# Mutating a nanobody against alginate biosynthesis protein AlgA

The target is alginate biosynthesis protein AlgA from Bacillales.

Target sequence: MDILNIKELEQQGNEAYSMHTIFEEKQSEMTVKVGHVVIRPGETVPLSGVSKHEENEYSVIVKGSLVTEIDGKQYRVSAGQATYIPKGEEHIAVNDGKEDCELVFVMVG

Starting nanobody, numbered sequentially rather than by an antibody scheme: QLQLVESGGGLVQAGGSMRLSCAASRNDDVTYMGWHRQAPGKQRELVAKIIDDDTYYADSVKGRFTISRDNTKNTVYLQMNSLKVEDTAVYYCAALVSSELQKYWGQGTQVTVSS

Modelled complex:
Amino acid sequence: MDILNIKELEQQGNEAYSMHTIFEEKQSEMTVKVGHVVIRPGETVPLSGVSKHEENEYSVIVKGSLVTEIDGKQYRVSAGQATYIPKGEEHIAVNDGKEDCELVFVMVG
Amino acid sequence: QLQLVESGGGLVQAGGSMRLSCAASRNDDVTYMGWHRQAPGKQRELVAKIIDDDTYYADSVKGRFTISRDNTKNTVYLQMNSLKVEDTAVYYCAALVSSELQKYWGQGTQVTVSS
Repeated sequence: MDILNIKELEQQGNEAYSMHTIFEEKQSEMTVKVGHVVIRPGETVPLSGVSKHEENEYSVIVKGSLVTEIDGKQYRVSAGQATYIPKGEEHIAVNDGKEDCELVFVMVG
Repeated sequence: QLQLVESGGGLVQAGGSMRLSCAASRNDDVTYMGWHRQAPGKQRELVAKIIDDDTYYADSVKGRFTISRDNTKNTVYLQMNSLKVEDTAVYYCAALVSSELQKYWGQGTQVTVSS
């Protein structure tokens, strides 16, 4: 069993967001990547444009909230909620609040 | 359609000061305005931002740069003091329009700090 303290991954800094890989494993043709993200107030992930990737993405919001847009419709996701973004789906995460938004994601593909 | 127009860049000697301005074409739903910079071969990085009355600064500029906003002119300013050669970059104004989930960028203004 491998244990990692995610608080030690978060650096005190002035970046728009932080993103760290927690665990990564390749099994045959599939990669599983677990990561940690903190989005500062007023910032977006990605920094500009939208995200799109070949992995399925599963996320849990740990703190704060974000707004995302899918097919022109906006959704607010807050602490205690989880999301699923299918591979190839364009998305952006926007922290329009005054507190950090913290999440853990798993990407599979 | 928000337009951002930066001004005030140029050449300055190390230790000097410079003020950048960014005028927005409108102010409705603009909840965030700020400055990013990009040095050659590096990723664009946050320098300073203002959300309502709250300000935020990158560690590398804290104590030297001051961001301020004049809502009557839809303009944000970046006062840069004690400039270092490392501050050389293209400085971009950015704004977030929350209702659109749209981040808008200016064309950028070059700041060059010579020793």

All structures and mutation effects here are computed, and none is measured by experiment.

## Round 1: L96I and S99N

Both mutations lie in the binder's CDR3, where L96 rests against target G42 and V94, and S99 grazes target Q74. The predicted outcome is a less stable complex, so the starting design remains the current lead. The variant cannot be placed reliably, which leaves the cause open.

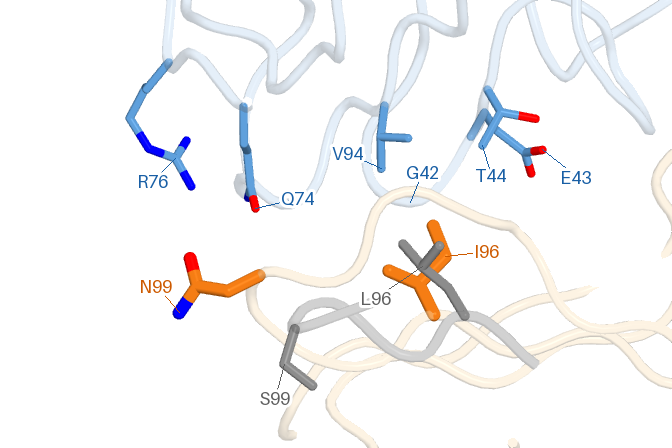
L96I and S99N near target G42, Q74 and V94, with old side chains gray, new ones orange and target residues blue. Throughout, dashed lines are the polar contacts of just the one model drawn; a bond that most other predictions lack is treated as absent in the text.

## Round 2: Y32Q and I51V

Y32 in CDR1 lies against target G42 and E43 and hydrogen-bonds to E43, while I51 in CDR2 contacts target P41. The variant is predicted to associate less readily than the current lead and is dropped. Its pose is uncertain, but both replacements are smaller and may cover this patch less well.

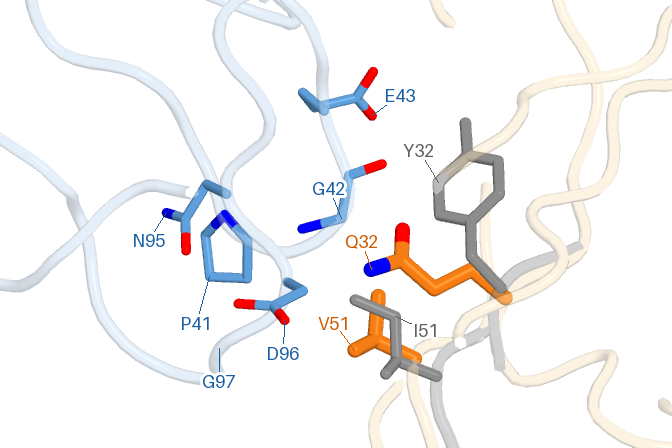
Y32Q and I51V, overlaid on the earlier pose, beside target P41, G42 and E43.

## Round 3: I51E and Y57F

In CDR2, I51 touches target P41, and Y57 has no consistent partner. The computed effect of this pair is to reduce binding, and the current lead stays. No dependable pose emerges, though a charged glutamate is plausibly a poor neighbor for a nonpolar proline ring.

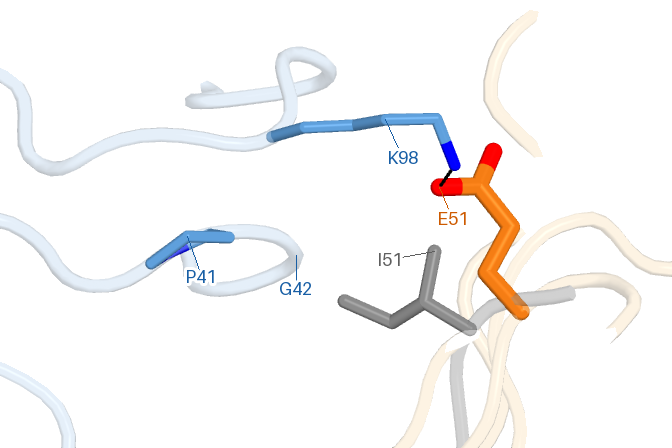
I51E with target P41, G42 and K98.

## Round 4: D54G and S98H

D54 in CDR2 forms a salt bridge with target K98, and S98 in CDR3 brushes target D96. With both mutations, the nanobody is expected to bind less readily, so neither is kept. Glycine cannot make the salt bridge, which may contribute, but the new contacts are unresolved.

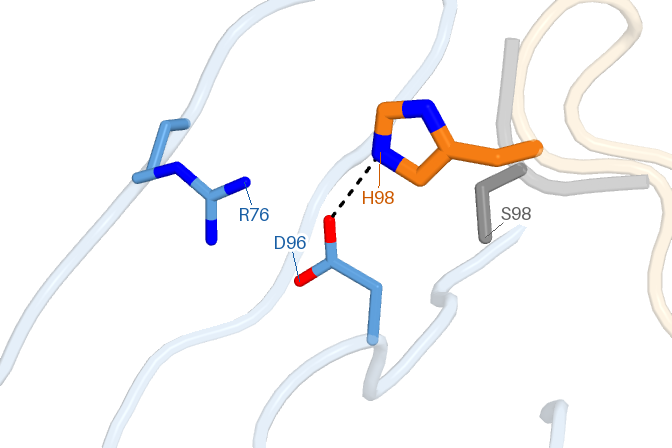
S98H with target R76 and D96.

## Round 5: E100H and L101Y

In CDR3, E100 only skims target E69 and Q74, while L101 sits against target V67, Q74 and V94. The variant is predicted to be about as able to bind as the current lead, which is retained. Without a trustworthy pose, the result only hints that one bulky side chain serves about as well as another at binder position 101.

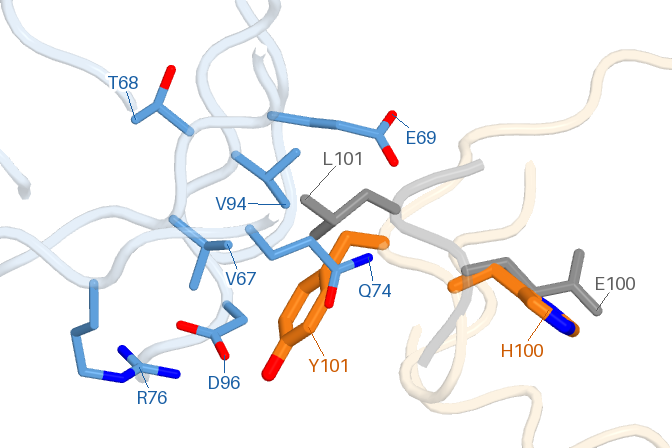
L101Y and E100H near target V67, E69, Q74 and V94.

## Round 6: I51F and L96E

Binder I51 contacts target P41, and binder L96 contacts target G42 and V94. The modelled interaction suffers, and the pair is discarded. The variant's placement is unclear. Phenylalanine could crowd the proline, or glutamate could be costly to bury where leucine sits.

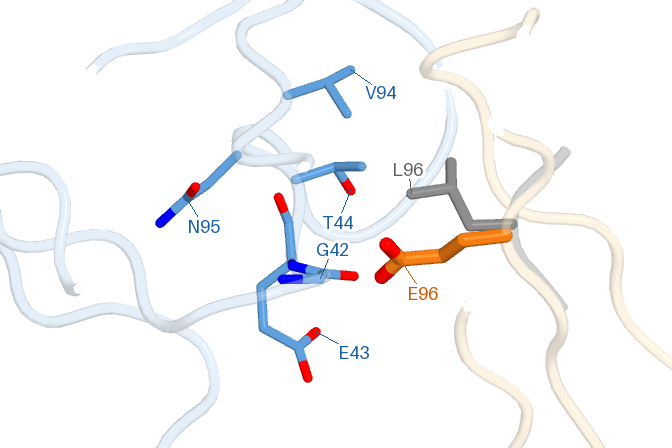
L96E, overlaid on the earlier pose, near target G42, E43 and V94.

## Round 7: Y56N and L96N

Y56 in CDR2 makes no lasting target contact, whereas binder L96 leans on target G42 and V94. The two asparagines are predicted to destabilize the complex and are not carried forward. Lost nonpolar packing is a possible cause, with no reliable structure to confirm it.

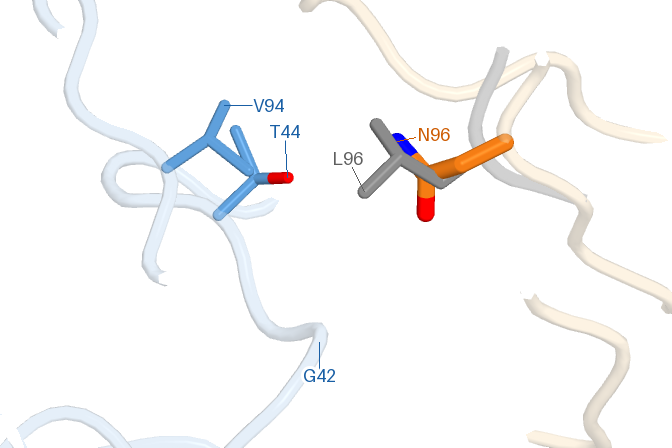
L96N with target G42, T44 and V94.

## Round 8: D52W and K103N

D52 in CDR2 makes a salt bridge with target K98. K103 in CDR3 makes one with target E43 and also touches target T44. Predicted association is weaker than for the current lead, which stands. The pose is unsettled, but neither replacement is charged, so the loss of ion pairs is a reasonable explanation.

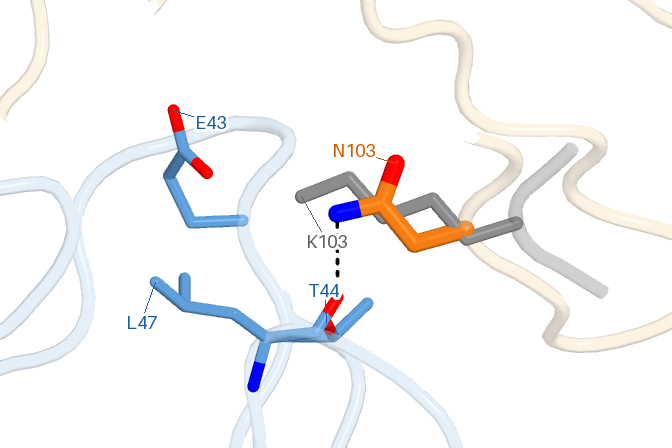
K103N with target E43, T44 and L47.

## Round 9: Y32S and L96K

Binder Y32 covers target G42 and hydrogen-bonds to target E43, and binder L96 meets target G42 and V94. Together the mutations reduce computed binding, and both are set aside. There is no firm pose to inspect. Removing an aromatic ring and adding a charge may each disturb the packing around target G42.

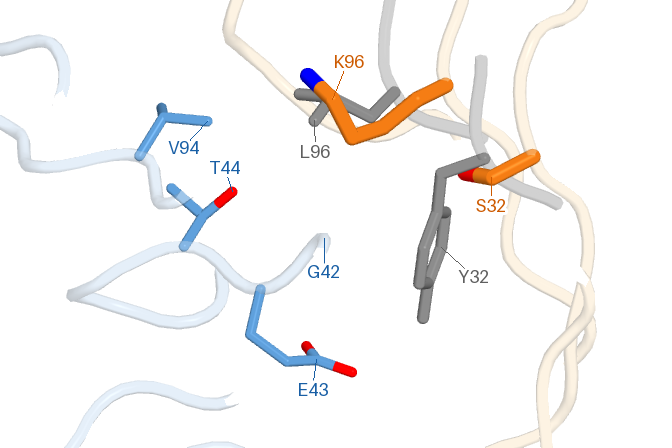
L96K and Y32S near target G42, E43 and V94.

## Round 10: L101S and Q102R

In CDR3, L101 lies against target V67, Q74 and V94, while Q102 has no regular partner. The nanobody is now predicted to bind far more readily, and this variant becomes the current lead.

S101 keeps contact with target V67, touches and hydrogen-bonds to target D96, and bonds through its backbone to target Q74. R102 forms a salt bridge with target E69. Elsewhere, the backbone of binder E100 bonds to target Q74 and framework L46 meets target A16, while binder L96 leaves target G42 and V94. The small serine probably lets the loop settle close enough for backbone bonding, with arginine supplying a complementary charge. Their separate contributions are unknown.

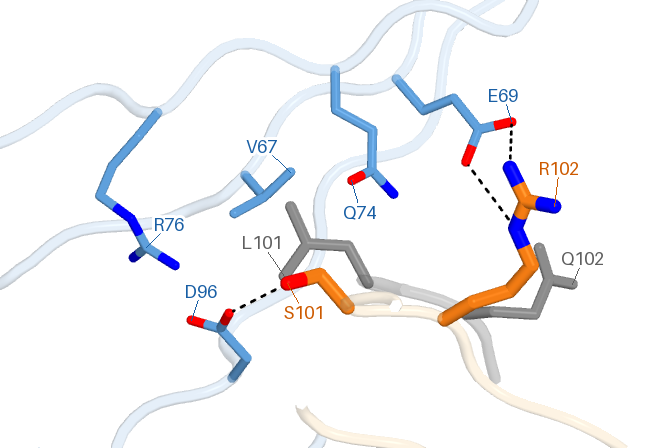
L101S and Q102R near target V67, E69, Q74 and D96, with the old binder overlaid on the new pose.

## Round 11: Y57F and S101M

In the current lead, the backbone of Y57 hydrogen-bonds to target N14, and S101 touches target V67 and bonds to target Q74 and D96. The mutations are expected to leave the nanobody far less able to bind, and they are rejected.

M101 spreads over target V67, T68, E69, Q74 and V94 but makes neither of serine's hydrogen bonds. Binder E100 loses its bond to target Q74, and F57 leaves target N14, which bonds to framework E45 and L46 instead. Broader packing apparently cannot replace the CDR3 hydrogen bonds.

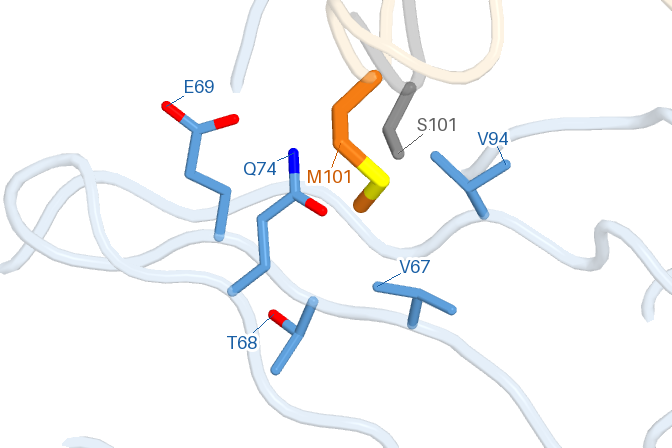
S101M near target V67, T68, E69, Q74 and V94, with the old binder overlaid on the new pose.

## Round 12: Y57F and E100T

Binder Y57 and E100 both hydrogen-bond through their backbones, to target N14 and Q74 respectively. The predicted interaction is essentially unaffected, and the current lead is unchanged.

F57 and T100 keep both bonds, and framework W105 adds one to the backbone of target L47. These positions likely tolerate the swaps because their main chains make the contacts. This also points to S101M as the likelier source of the loss in round 11.

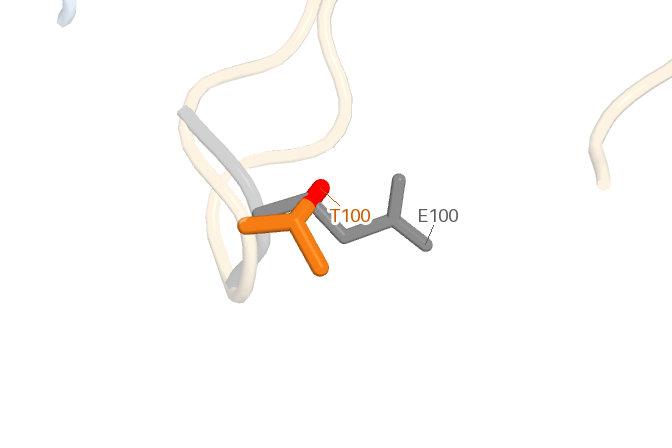
E100T, with no target residue close enough to draw.

## Round 13: K49R and L96N

K49 in CDR2 hydrogen-bonds to the backbone of target P41 and forms a salt bridge with target E43. Binder L96 now touches target D96. The computed outcome is a greatly destabilized complex, so the variant is dropped.

No credible pose is available. Arginine keeps the charge but may not fit lysine's bonding geometry. L96N also appears in the losing variant of round 7, so either mutation could be responsible.

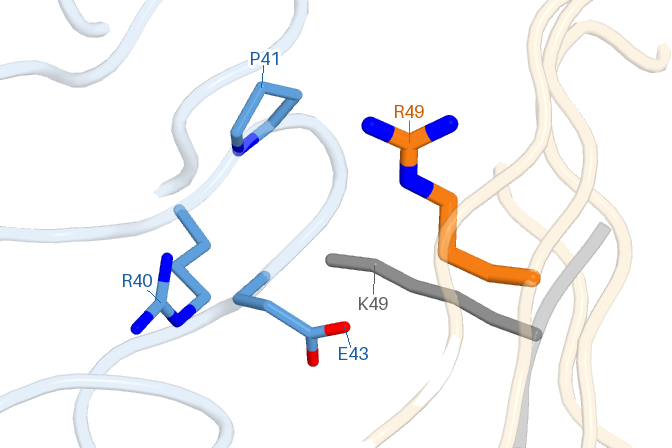
K49R with target R40, P41 and E43.

## Round 14: Y57F and S101Y

Binder Y57 has its backbone bond to target N14, and S101 sits by target V67 while bonding to target Q74 and D96. The modelled variant associates less readily than the current lead and is not adopted.

F57 retains its bond. Y101 lies against target V67, Q74 and D96 without hydrogen-bonding, and binder E100 again loses its bond to target Q74. The ring probably holds the loop away from its polar partners.

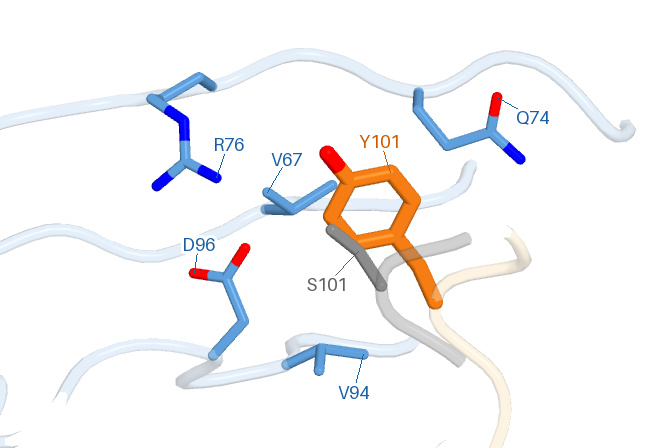
S101Y with target V67, Q74 and D96.

## Round 15: K49F and S101Y

Binder K49 engages target E43 and the backbone of target P41, and binder S101 bonds to target Q74 and D96. The predicted effect of the two aromatic replacements is reduced binding, so the current lead holds.

F49 rests on target P41 with no salt bridge or hydrogen bond, and Y101 simply contacts target V67 and Q74. The backbone bonds from binder Y57 and E100 disappear. Since round 14 also loses ground with S101Y, the cost of K49F itself is unclear.

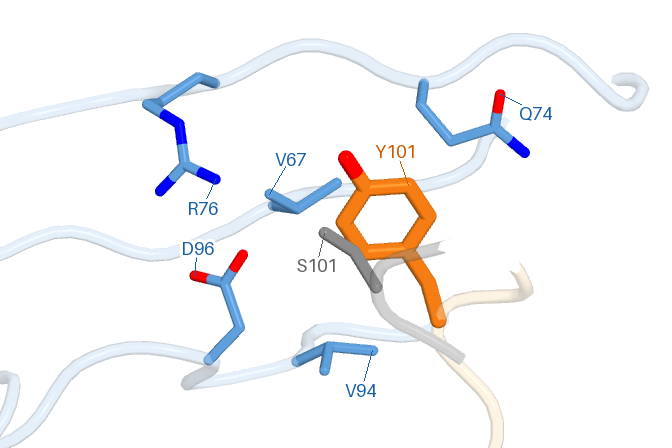
S101Y beside target V67, Q74, V94 and D96.

## Round 16: T31S and S99D

Neither T31 in CDR1 nor S99 in CDR3 holds a persistent target contact in the current lead. With these mutations the nanobody is predicted to bind far less readily, and neither is kept.

S31 just reaches target D96. D99 gains a salt bridge with target R76 and a backbone bond to target D96, but it also brings its negative charge close to that aspartate. Binder Y57 and E100 lose their backbone bonds, and framework L46 leaves target A16. Repulsion and a shifted pose seem to outweigh the new salt bridge.

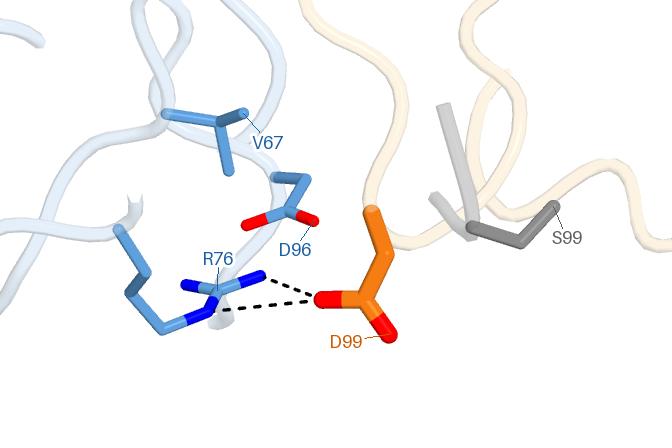
S99D near target V67, R76 and D96, with the old binder overlaid on the new pose.

## Round 17: T31S and Y32R

In CDR1, T31 has no steady partner, and Y32 lies on target G42. The pair is expected to leave the nanobody less able to bind, and the current lead is retained.

S31 makes no regular contact. R32 reaches to target D96 and hydrogen-bonds to the backbones of target D96 and G97, while framework H36 and R44 meet target L47. These gains do not explain the decline. The aromatic cover over target G42 may be worth more than bonds from a flexible arginine, which would fit rounds 2 and 9.

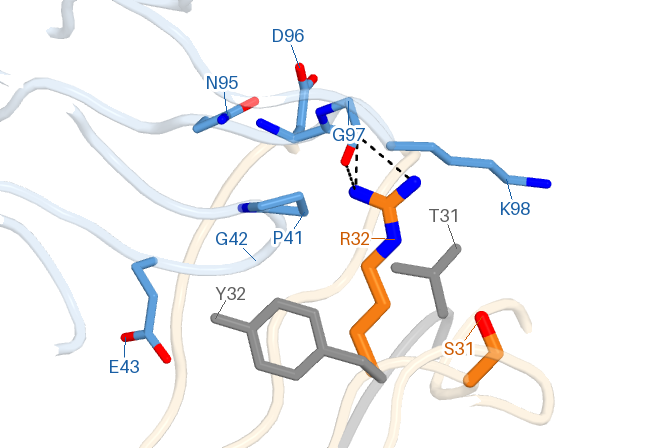
Y32R and T31S near target G42, E43, D96 and G97.

## Round 18: E100Q and S101M

The backbones of binder E100 and S101 both bond to target Q74, and S101 also bonds to target D96. The computed interaction suffers badly, and the variant is discarded.

Q100 makes only glancing contact with target E69 and Q74. M101 covers target V67, T68, Q74 and V94 without the hydrogen bonds, and binder Y57 loses its bond to target N14. As in round 11, methionine appears to displace the loop.

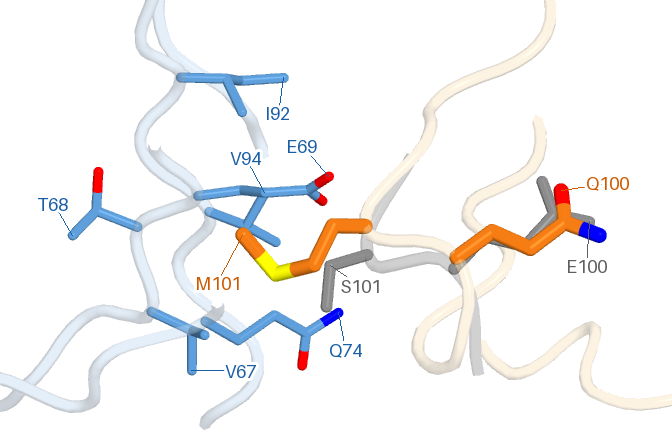
S101M and E100Q near target V67, E69, Q74 and V94, with the old binder overlaid on the new pose.

## Round 19: V30I and T55I

V30 in CDR1 and T55 in CDR2 have no consistent contact with the target. The mutations are predicted to stabilize the complex, and the variant becomes the current lead.

Neither isoleucine makes a steady target contact. Elsewhere, framework H36 and R44 settle against target L47 and binder K103 bonds to the backbone of target G42, while framework W105 leaves target S48. The effect may be indirect, through loop shape, but the contacts do not establish how.

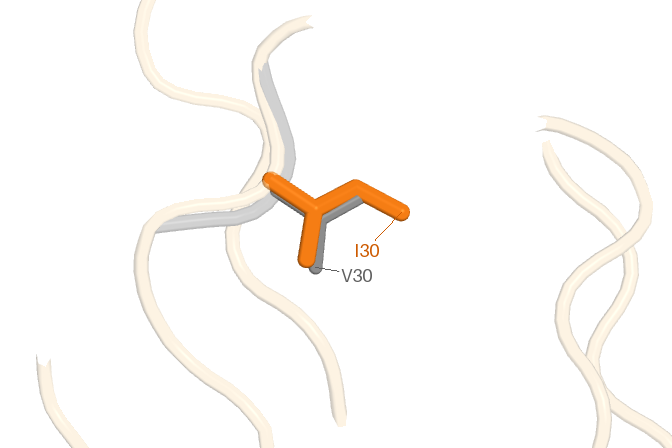
V30I, with no target residue near enough to show.

## The design with V30I, T55I, L101S and Q102R

The best design overall is the round 19 variant: QLQLVESGGGLVQAGGSMRLSCAASRNDDITYMGWHRQAPGKQRELVAKIIDDDIYYADSVKGRFTISRDNTKNTVYLQMNSLKVEDTAVYYCAALVSSESRKYWGQGTQVTVSS

Its predicted binding is far better than that of the starting nanobody, and its interface is modelled with moderate confidence.

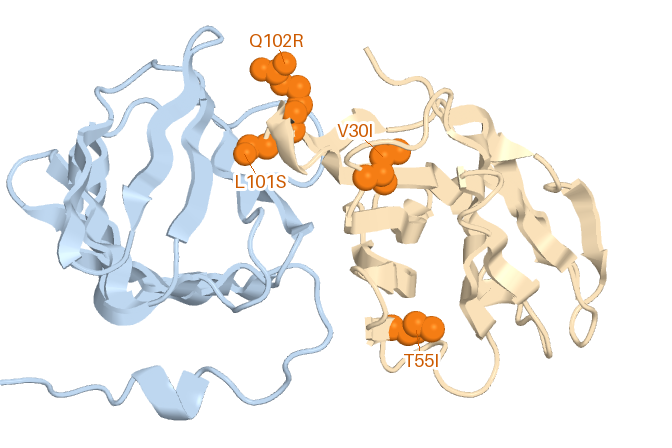
The whole complex, with the target pale blue, the binder pale orange and the V30I, T55I, L101S and Q102R side chains as orange spheres.

## What AlgA wants from a binder

The predictions favor a CDR3 that hydrogen-bonds through its backbone to target Q74. That arrangement comes with a small polar serine at binder position 101, facing target D96, and a positive arginine at 102, facing target E69. The two are introduced together, so they share the credit.

Around target P41 to T44, the favored design keeps aromatic Y32, nonpolar I51, and lysines at 49 and 103 that pair with target E43. Acidic D52 pairs with target K98, and framework H36, R44 and L46 add packing at target L47 and A16. Binder positions 57 and 100 act through their backbones and tolerate Y57F with E100T. Isoleucines at 30 and 55 are favored as a pair, despite lacking steady target contacts.

The predictions disfavor methionine or tyrosine in place of binder S101, an acidic residue at binder position 99 beside target D96, and every tested variant that replaces binder Y32, K49, I51 or L96. All of this evidence comes from paired mutations, so it is firmest where a pattern repeats, as at position 101.